Scientist: The target is an HTH marR-type domain-containing protein from Hyphomicrobiales, and the binder is a 90-residue minibinder.

Target sequence: MPQDPTRENSIGYLIYEVARLMRRRFEDEASVHGFTLPQWRALAEIYRTEGLAQVSLAAALDVDQMTVSGIVSRLEKRGLIDRYPDPNDSRAKLAKLTPAGLALVTDAKNVGRALYENALDGLSPADRETMAAQLRLIRDNLNSMTTQQKESA

Starting binder, the first template: GDDDFFDFLLRAFTREYLAAHTRIRRLRLAANGGADDDNDAMFDAIDAVISRAMRDDDLWDALLEFLAQLDDDDPFDEDDFYAFYRRRLQ

Co-folded model of the target and the binder:
Amino acid sequence: MPQDPTRENSIGYLIYEVARLMRRRFEDEASVHGFTLPQWRALAEIYRTEGLAQVSLAAALDVDQMTVSGIVSRLEKRGLIDRYPDPNDSRAKLAKLTPAGLALVTDAKNVGRALYENALDGLSPADRETMAAQLRLIRDNLNSMTTQQKESA
Amino acid sequence: GDDDFFDFLLRAFTREYLAAHTRIRRLRLAANGGADDDNDAMFDAIDAVISRAMRDDDLWDALLEFLAQLDDDDPFDEDDFYAFYRRRLQ
Repeated sequence: MPQDPTRENSIGYLIYEVARLMRRRFEDEASVHGFTLPQWRALAEIYRTEGLAQVSLAAALDVDQMTVSGIVSRLEKRGLIDRYPDPNDSRAKLAKLTPAGLALVTDAKNVGRALYENALDGLSPADRETMAAQLRLIRDNLNSMTTQQKESA
Repeated sequence: GDDDFFDFLLRAFTREYLAAHTRIRRLRLAANGGADDDNDAMFDAIDAVISRAMRDDDLWDALLEFLAQLDDDDPFDEDDFYAFYRRRLQ
């Protein structure tokens, strides 16, 4: 049975379905590399900032210290990061990637880039600009509903 | 430049993951009187549930609905969740 024609032409359904499929693809990719999305995100943050403090990582992930401590502990146990004392505060620890962690992050970023291009395959640069403009218009319309409520108060 | 679409989505989906993780963790700790002697085992169990659910959109939606109906002192029980999911499919 073909999909409901209303659903195929519904911008709302399409936006939701694309987001769901993207989420599934990201989780599938993490599973292939044997890590969770938070572990992947944490590795990417540490890659971006050598010597990243755990408190800074918690802030970046928007989680409490217990949660980030669990993420970091699992990465260290897998040999993907090293932790060492902050030279300026021996009670604090900094994280850096091991060679294995760097290799994993590099591979994951390359595959993620390919995933992005494959998802947009068949869209010209002009198509992508038009879609972005239209999505920005929808976003701005939704945001102005919230702004009108605040300004009228 | 384009750091970028992939990194943005990774951040967004990680936030969804961690919201569910935090909720399940708090429910498990509350059921155990605030004590947990094996954080690694708890994290592994929670990660297994969430990672599996995020690879199946119907299961993910069911998990979020299941968590939303629990009170703060209700335990998170995997068998209850999968029973809820099976009923939802009916």

Nothing here has been tested at the bench: the structures are computed, and every effect on binding is a model's prediction. Trial 1 is L9F, in the binder's helix 1. What does it do?

Colleague: It is predicted to be neutral, so the template keeps L9. In the template, L9 lies against the target's F26. F9 keeps that contact and adds the target's M22. Both side chains are hydrophobic, which probably explains why the swap is tolerated, but the extra contact brings no predicted gain.

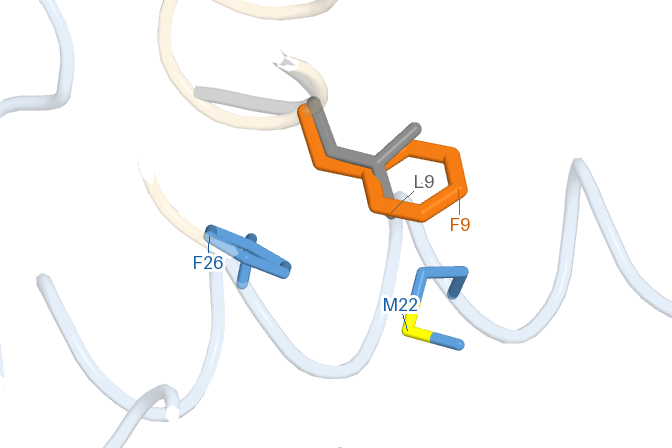
Close-up of L9F, with the old side chain in gray, the new one in orange and the target's M22 and F26 in blue. Only one of the repeated predictions is pictured each time, with dashes for its possible hydrogen bonds; only those that persist from model to model count as bonds in the text.

Scientist: Trial 2 pairs F13H, in helix 1, with R55K, in helix 2. How does the pair fare?

Colleague: Predicted binding is reduced, and the template stays as it is. F13 sits among the target's M22, R23 and F26, while H13 touches only R23. At the other site, R55 reaches the target's E27, D28 and S31, and K55 keeps just its hydrogen bond to S31. Histidine is smaller and more polar than phenylalanine, which may suit this greasy spot less well, but the trial can't separate the two mutations.

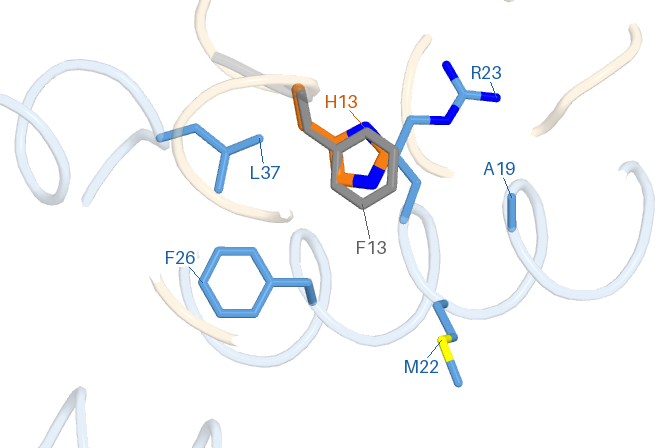
Close-up of F13H, with the target's A19, M22, R23, F26 and L37 drawn.

Scientist: Trial 3 is F5Y/M54Q, one mutation in helix 1 and one in helix 2. Does it help?

Colleague: No, the predicted effect is strongly negative, and neither mutation is kept. Y5 holds the same two target residues as F5, M22 and Y116. M54 touches the target's R23, E27 and L37, but Q54 keeps only E27. Hydrogen bonds from the binder's T14, S51 and R55 also vanish. The polar glutamine may be a poor stand-in for methionine beside L37, though the pair was never split, so the blame stays shared.

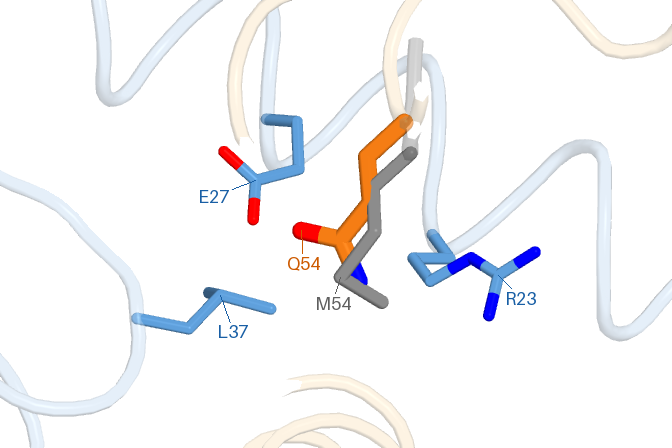
Close-up of M54Q, with the target's R23, E27 and L37 drawn.

Scientist: Trial 4 is F6I, in helix 1. What happens when that ring goes?

Colleague: Predicted binding is unchanged, and F6 stays in the template. F6 contacts the target's F26, W40 and G112. I6 gives up W40, keeps the other two and picks up R113 and Y116, while the neighboring F5 loses the target's M22. Isoleucine is still hydrophobic, so the new contacts may roughly offset the lost ones.

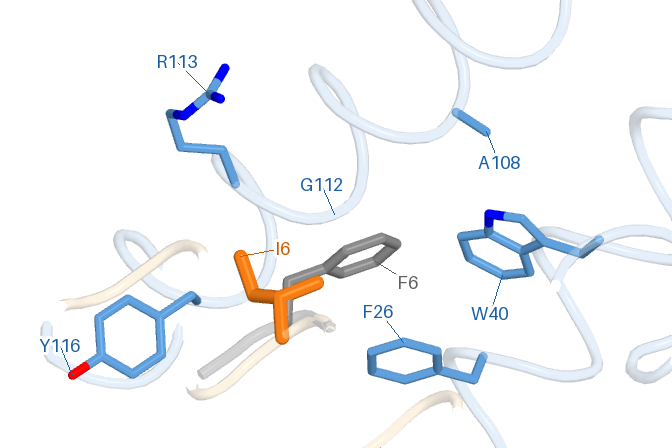
Close-up of F6I, with the target's F26, W40, A108, G112, R113 and Y116 drawn.

Scientist: Trial 5 returns to position 13 with F13I, joined by D57N in helix 3. What is the verdict?

Colleague: The pair is predicted to impair binding, so the template doesn't change. I13 still meets the target's R23 and F26 but loses M22. N57 trades the salt bridges D57 makes with the target's R20 and R23 for hydrogen bonds, the one to R20 coming from its backbone. The binder's D61 gains a salt bridge with R20, yet T14 and R55 lose hydrogen bonds and M54 loses L37. A smaller side chain at 13 and a lost charge at 57 could each contribute.

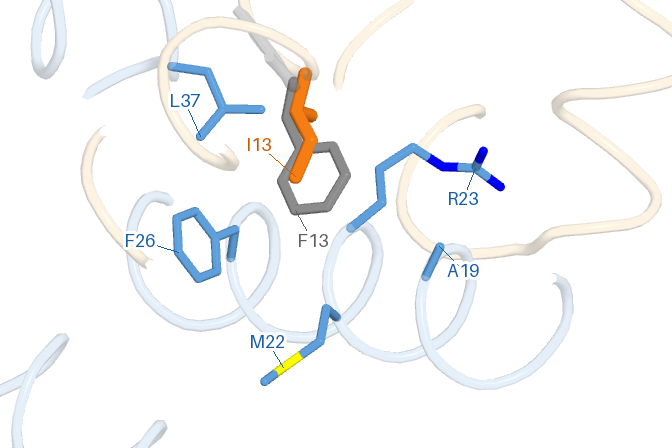
Close-up of F13I, with the target's A19, M22, R23, F26 and L37 drawn.

Scientist: Trial 6 is F13K/L18I, both in helix 1. Can a lysine work at 13?

Colleague: Not in this pairing: predicted affinity falls, and the template is kept. K13 forms a salt bridge with the target's E27, but it also sits near two like charges, R23 and R24, and it no longer touches M22 or F26. I18 keeps the target's P38 and V63 and loses L61. Nearby, the binder's F6 and L10 both leave W40. The crowding of positive charge may be part of the cost, though L18I can't be ruled out.

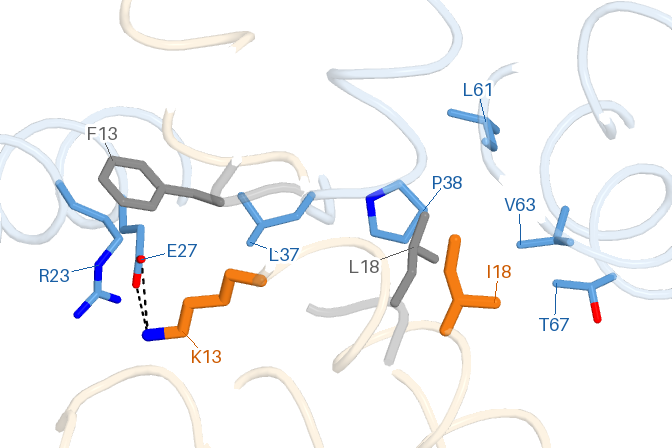
Close-up of F13K and L18I, with the target's R23, E27, L37, P38, L61, V63 and T67 drawn.

Scientist: Trial 7 is D57E, a single mutation in helix 3. Does the longer acid matter?

Colleague: It is predicted to be neutral, and D57 stays. D57 makes salt bridges with the target's R20 and R23; E57 still touches R20, but neither salt bridge appears in the model. The negative charge remains close to a positively charged patch, which may be enough to hold predicted binding level.

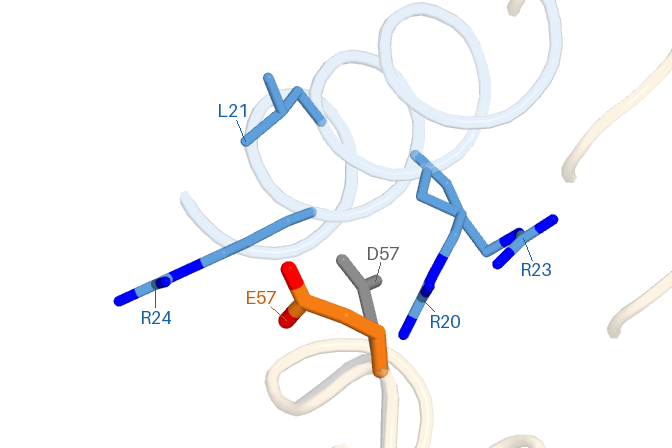
Close-up of D57E, with the target's R20, L21, R23 and R24 drawn.

Scientist: Trial 8 is H21F, toward the end of helix 1. What does the aromatic ring do there?

Colleague: It is predicted to improve binding, and F21 joins the template. H21 only grazes the target's T67, whereas F21 rests firmly against it. The binder's D61 also gains a salt bridge with the target's R20, while R25 loses its contact with M66 and its hydrogen bond to T67. The larger, more hydrophobic side chain probably makes better use of this spot.

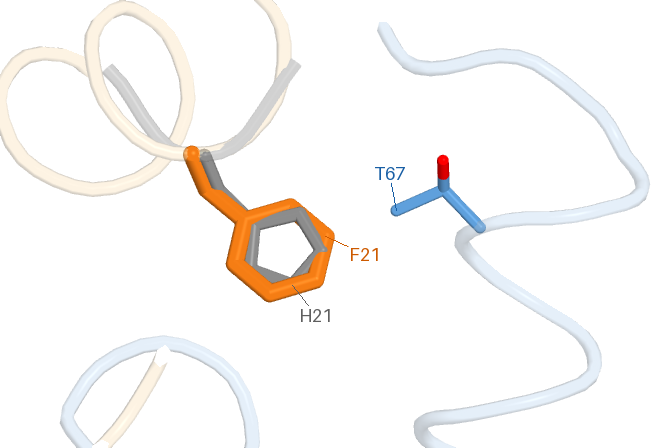
Close-up of H21F, with the target's T67 drawn.

Scientist: With F21 in the template, trial 9 is L10Y/F13E in helix 1. How does that pair do?

Colleague: It is predicted to be highly deleterious, so both are dropped. L10 contacts the target's F26, W40 and R41, and Y10 keeps only F26. E13 forms a salt bridge with the target's R23 but loses M22 and F26. The binder's T14 also loses its hydrogen bond to the backbone of L37. One new salt bridge apparently doesn't repay so much lost hydrophobic contact, though the shares of the two mutations are unknown.

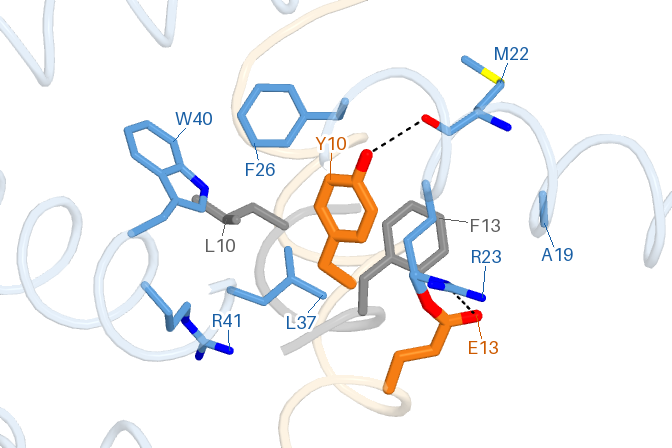
Close-up of L10Y and F13E, with the target's A19, M22, R23, F26, L37, W40 and R41 drawn.

Scientist: Trial 10 is E16D/Y17W, neighbors in helix 1. Both look conservative. Are they?

Colleague: Not by the predictions: predicted binding is greatly reduced, and the template keeps E16 and Y17. E16 makes a salt bridge with the target's R23, and D16 has no lasting partner. Y17 touches the target's T36, L37 and P38, and W17 retains only P38. Several helix 2 contacts go too, including the hydrogen bond from the binder's S51 to E27. Aspartate's shorter side chain may fall short of R23, but the trial doesn't show which mutation costs more.

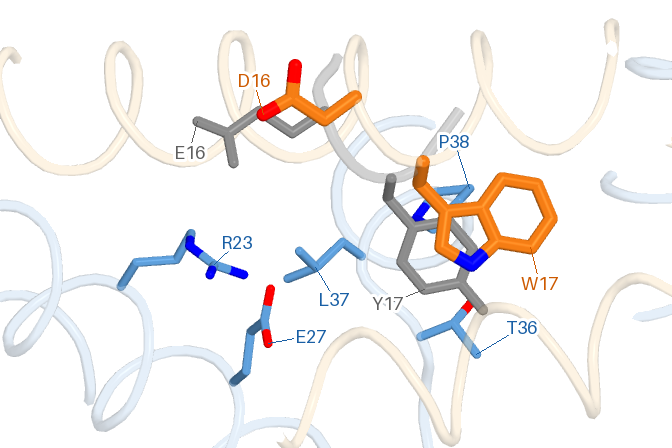
Close-up of Y17W and E16D, with the target's R23, E27, T36, L37 and P38 drawn.

Scientist: Trial 11 is L18R, alone in helix 1. What does a charge do at this position?

Colleague: Predicted affinity falls sharply, and L18 stays. L18 nestles against the target's P38, L61 and V63. The model can't place R18 reliably, so its new contacts can't be read. The likely problem is a charged side chain where the neighbors are hydrophobic.

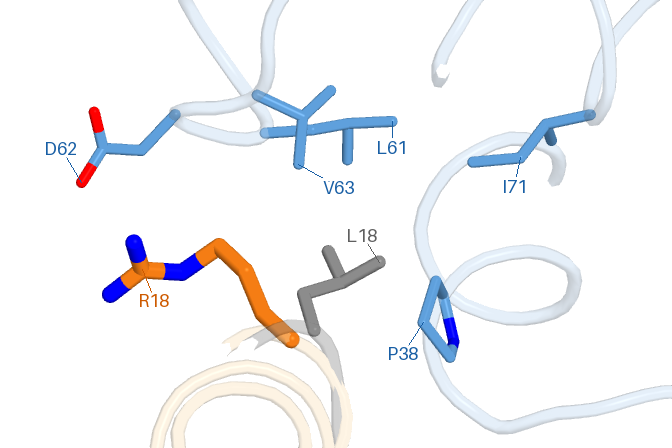
Close-up of L18R, with the target's P38, L61, D62, V63 and I71 drawn.

Scientist: Trial 12 is F5D in helix 1 with D37A in a loop. What is the effect?

Colleague: The predicted effect is positive, and both mutations enter the template. F5 touches the target's M22 and Y116. D5 gives up M22 but stays on Y116 and adds a hydrogen bond to it, and the binder's L9 now reaches Y116 as well. Residue 37 has no lasting target contact before or after. The new polar contact may help, but D37A was never tested apart from it.

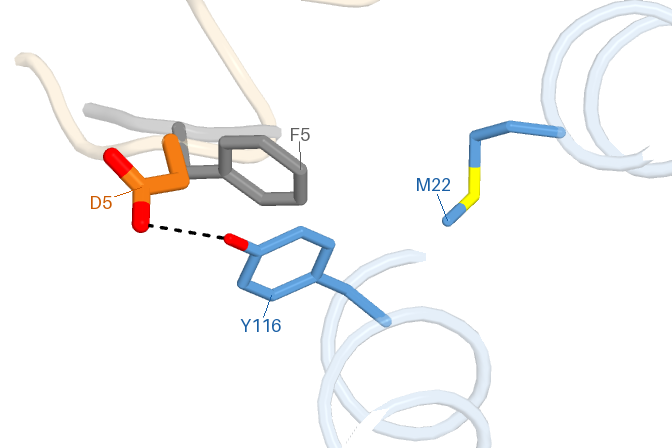
Close-up of F5D, with the target's M22 and Y116 drawn.

Scientist: Trial 13 is D36V, in the same loop. Does it register?

Colleague: Predicted binding is unchanged, and D36 stays. Neither D36 nor V36 has a lasting contact with the target, which fits the flat result.

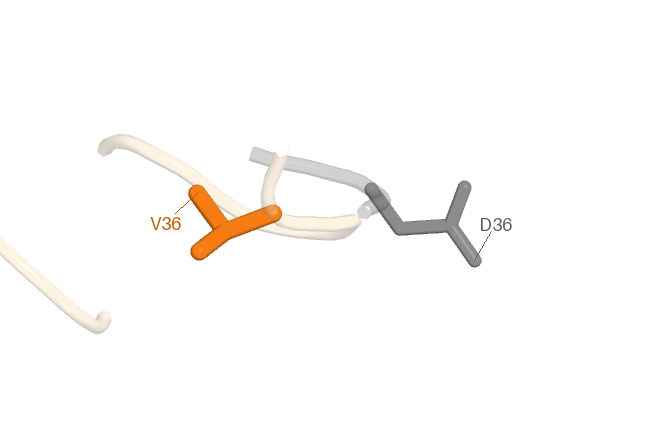
Close-up of D36V, where no target residue is close enough to be drawn.

Scientist: Trial 14 is R11D in helix 1 with F43D in helix 2. What do two new acids do?

Colleague: Together they are predicted to be neutral, and the template holds. R11 lies against the target's R41, with like charges close by; D11 forms a salt bridge with R41 instead. F43 rests on the target's T67, G70 and R74, and D43 scarcely meets the last two. R25 also loses its salt bridge with the target's D64. Relief of the charge clash at 11 may offset some losses, but the pair alone can't show that.

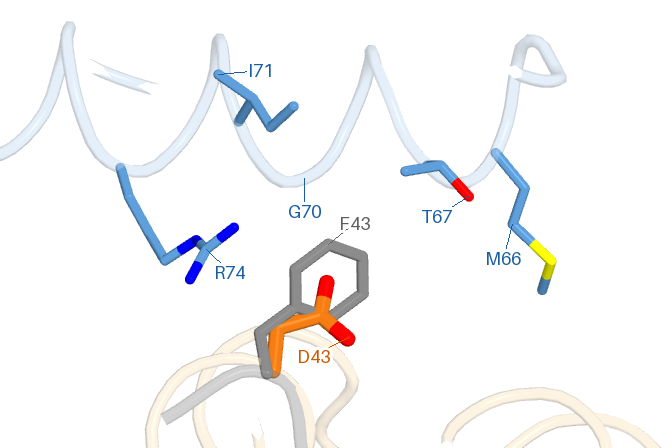
Close-up of F43D, with the target's M66, T67, G70, I71 and R74 drawn.

Scientist: Trial 15 is F43D by itself. Does that settle it?

Colleague: Partly. This one also leaves predicted binding level, so F43 stays, and R11D has no visible effect of its own. D43 again loses most of F43's contact, and the binder's R25 and D40 lose polar links to the target's D64 and R74. The contacts don't explain why so much loss costs nothing.

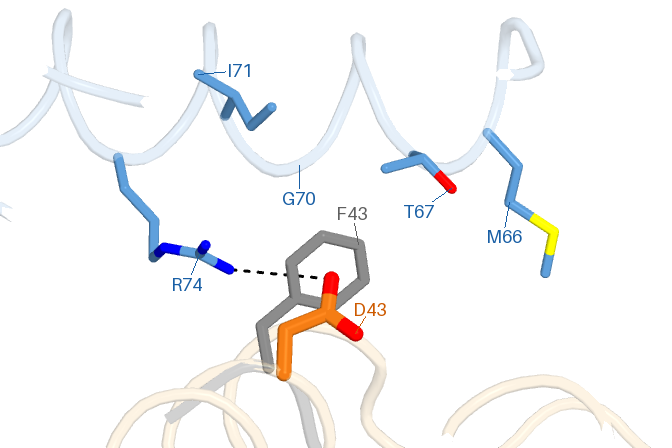
Close-up of F43D alone, with the target's M66, T67, G70, I71 and R74 drawn.

Scientist: Which design ends up best?

Colleague: The template from trial 12, which carries H21F, F5D and D37A. Its binding is predicted to be far better than the starting design's.

Final binder: GDDDDFDFLLRAFTREYLAAFTRIRRLRLAANGGADADNDAMFDAIDAVISRAMRDDDLWDALLEFLAQLDDDDPFDEDDFYAFYRRRLQ

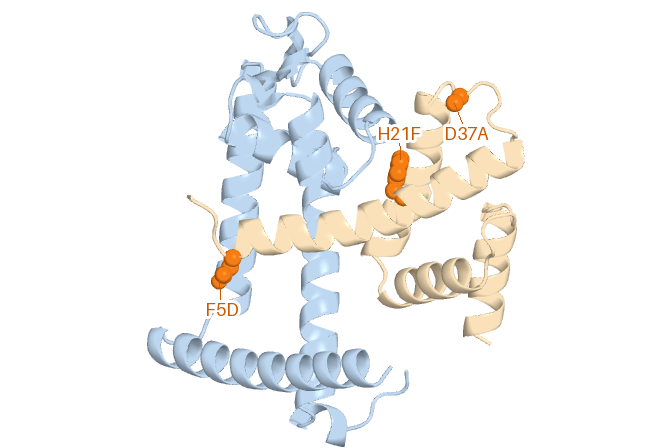
The whole final complex, with the target in pale blue, the binder in pale orange and the side chains that differ from the start as orange spheres.

Scientist: So what does this target want from a binder?

Colleague: The predictions favor a hydrophobic face on helix 1, set against the target's M22, F26, W40 and P38. Position 18 needs a hydrophobic side chain, and L18R is the clearest warning against charge. At 13, phenylalanine outdoes histidine, isoleucine, lysine and glutamate, though each came with a partner mutation. Positions 6 and 9 accept another hydrophobic residue, and 21 favors phenylalanine over histidine.

Around that face, the target's arginines favor acids. E16 and D57 sit near R20 and R23, and D40 and D44 near R74. At 57, glutamate does as well as aspartate. Keeping E16, Y17, L10 and M54 is the safer choice, since changes there came with large predicted losses, but only in pairs. Aspartate at 5 is promising beside Y116, with D37A sharing the credit. Positions 36 and 43 look tolerant, so they offer room for change but little predicted gain so far.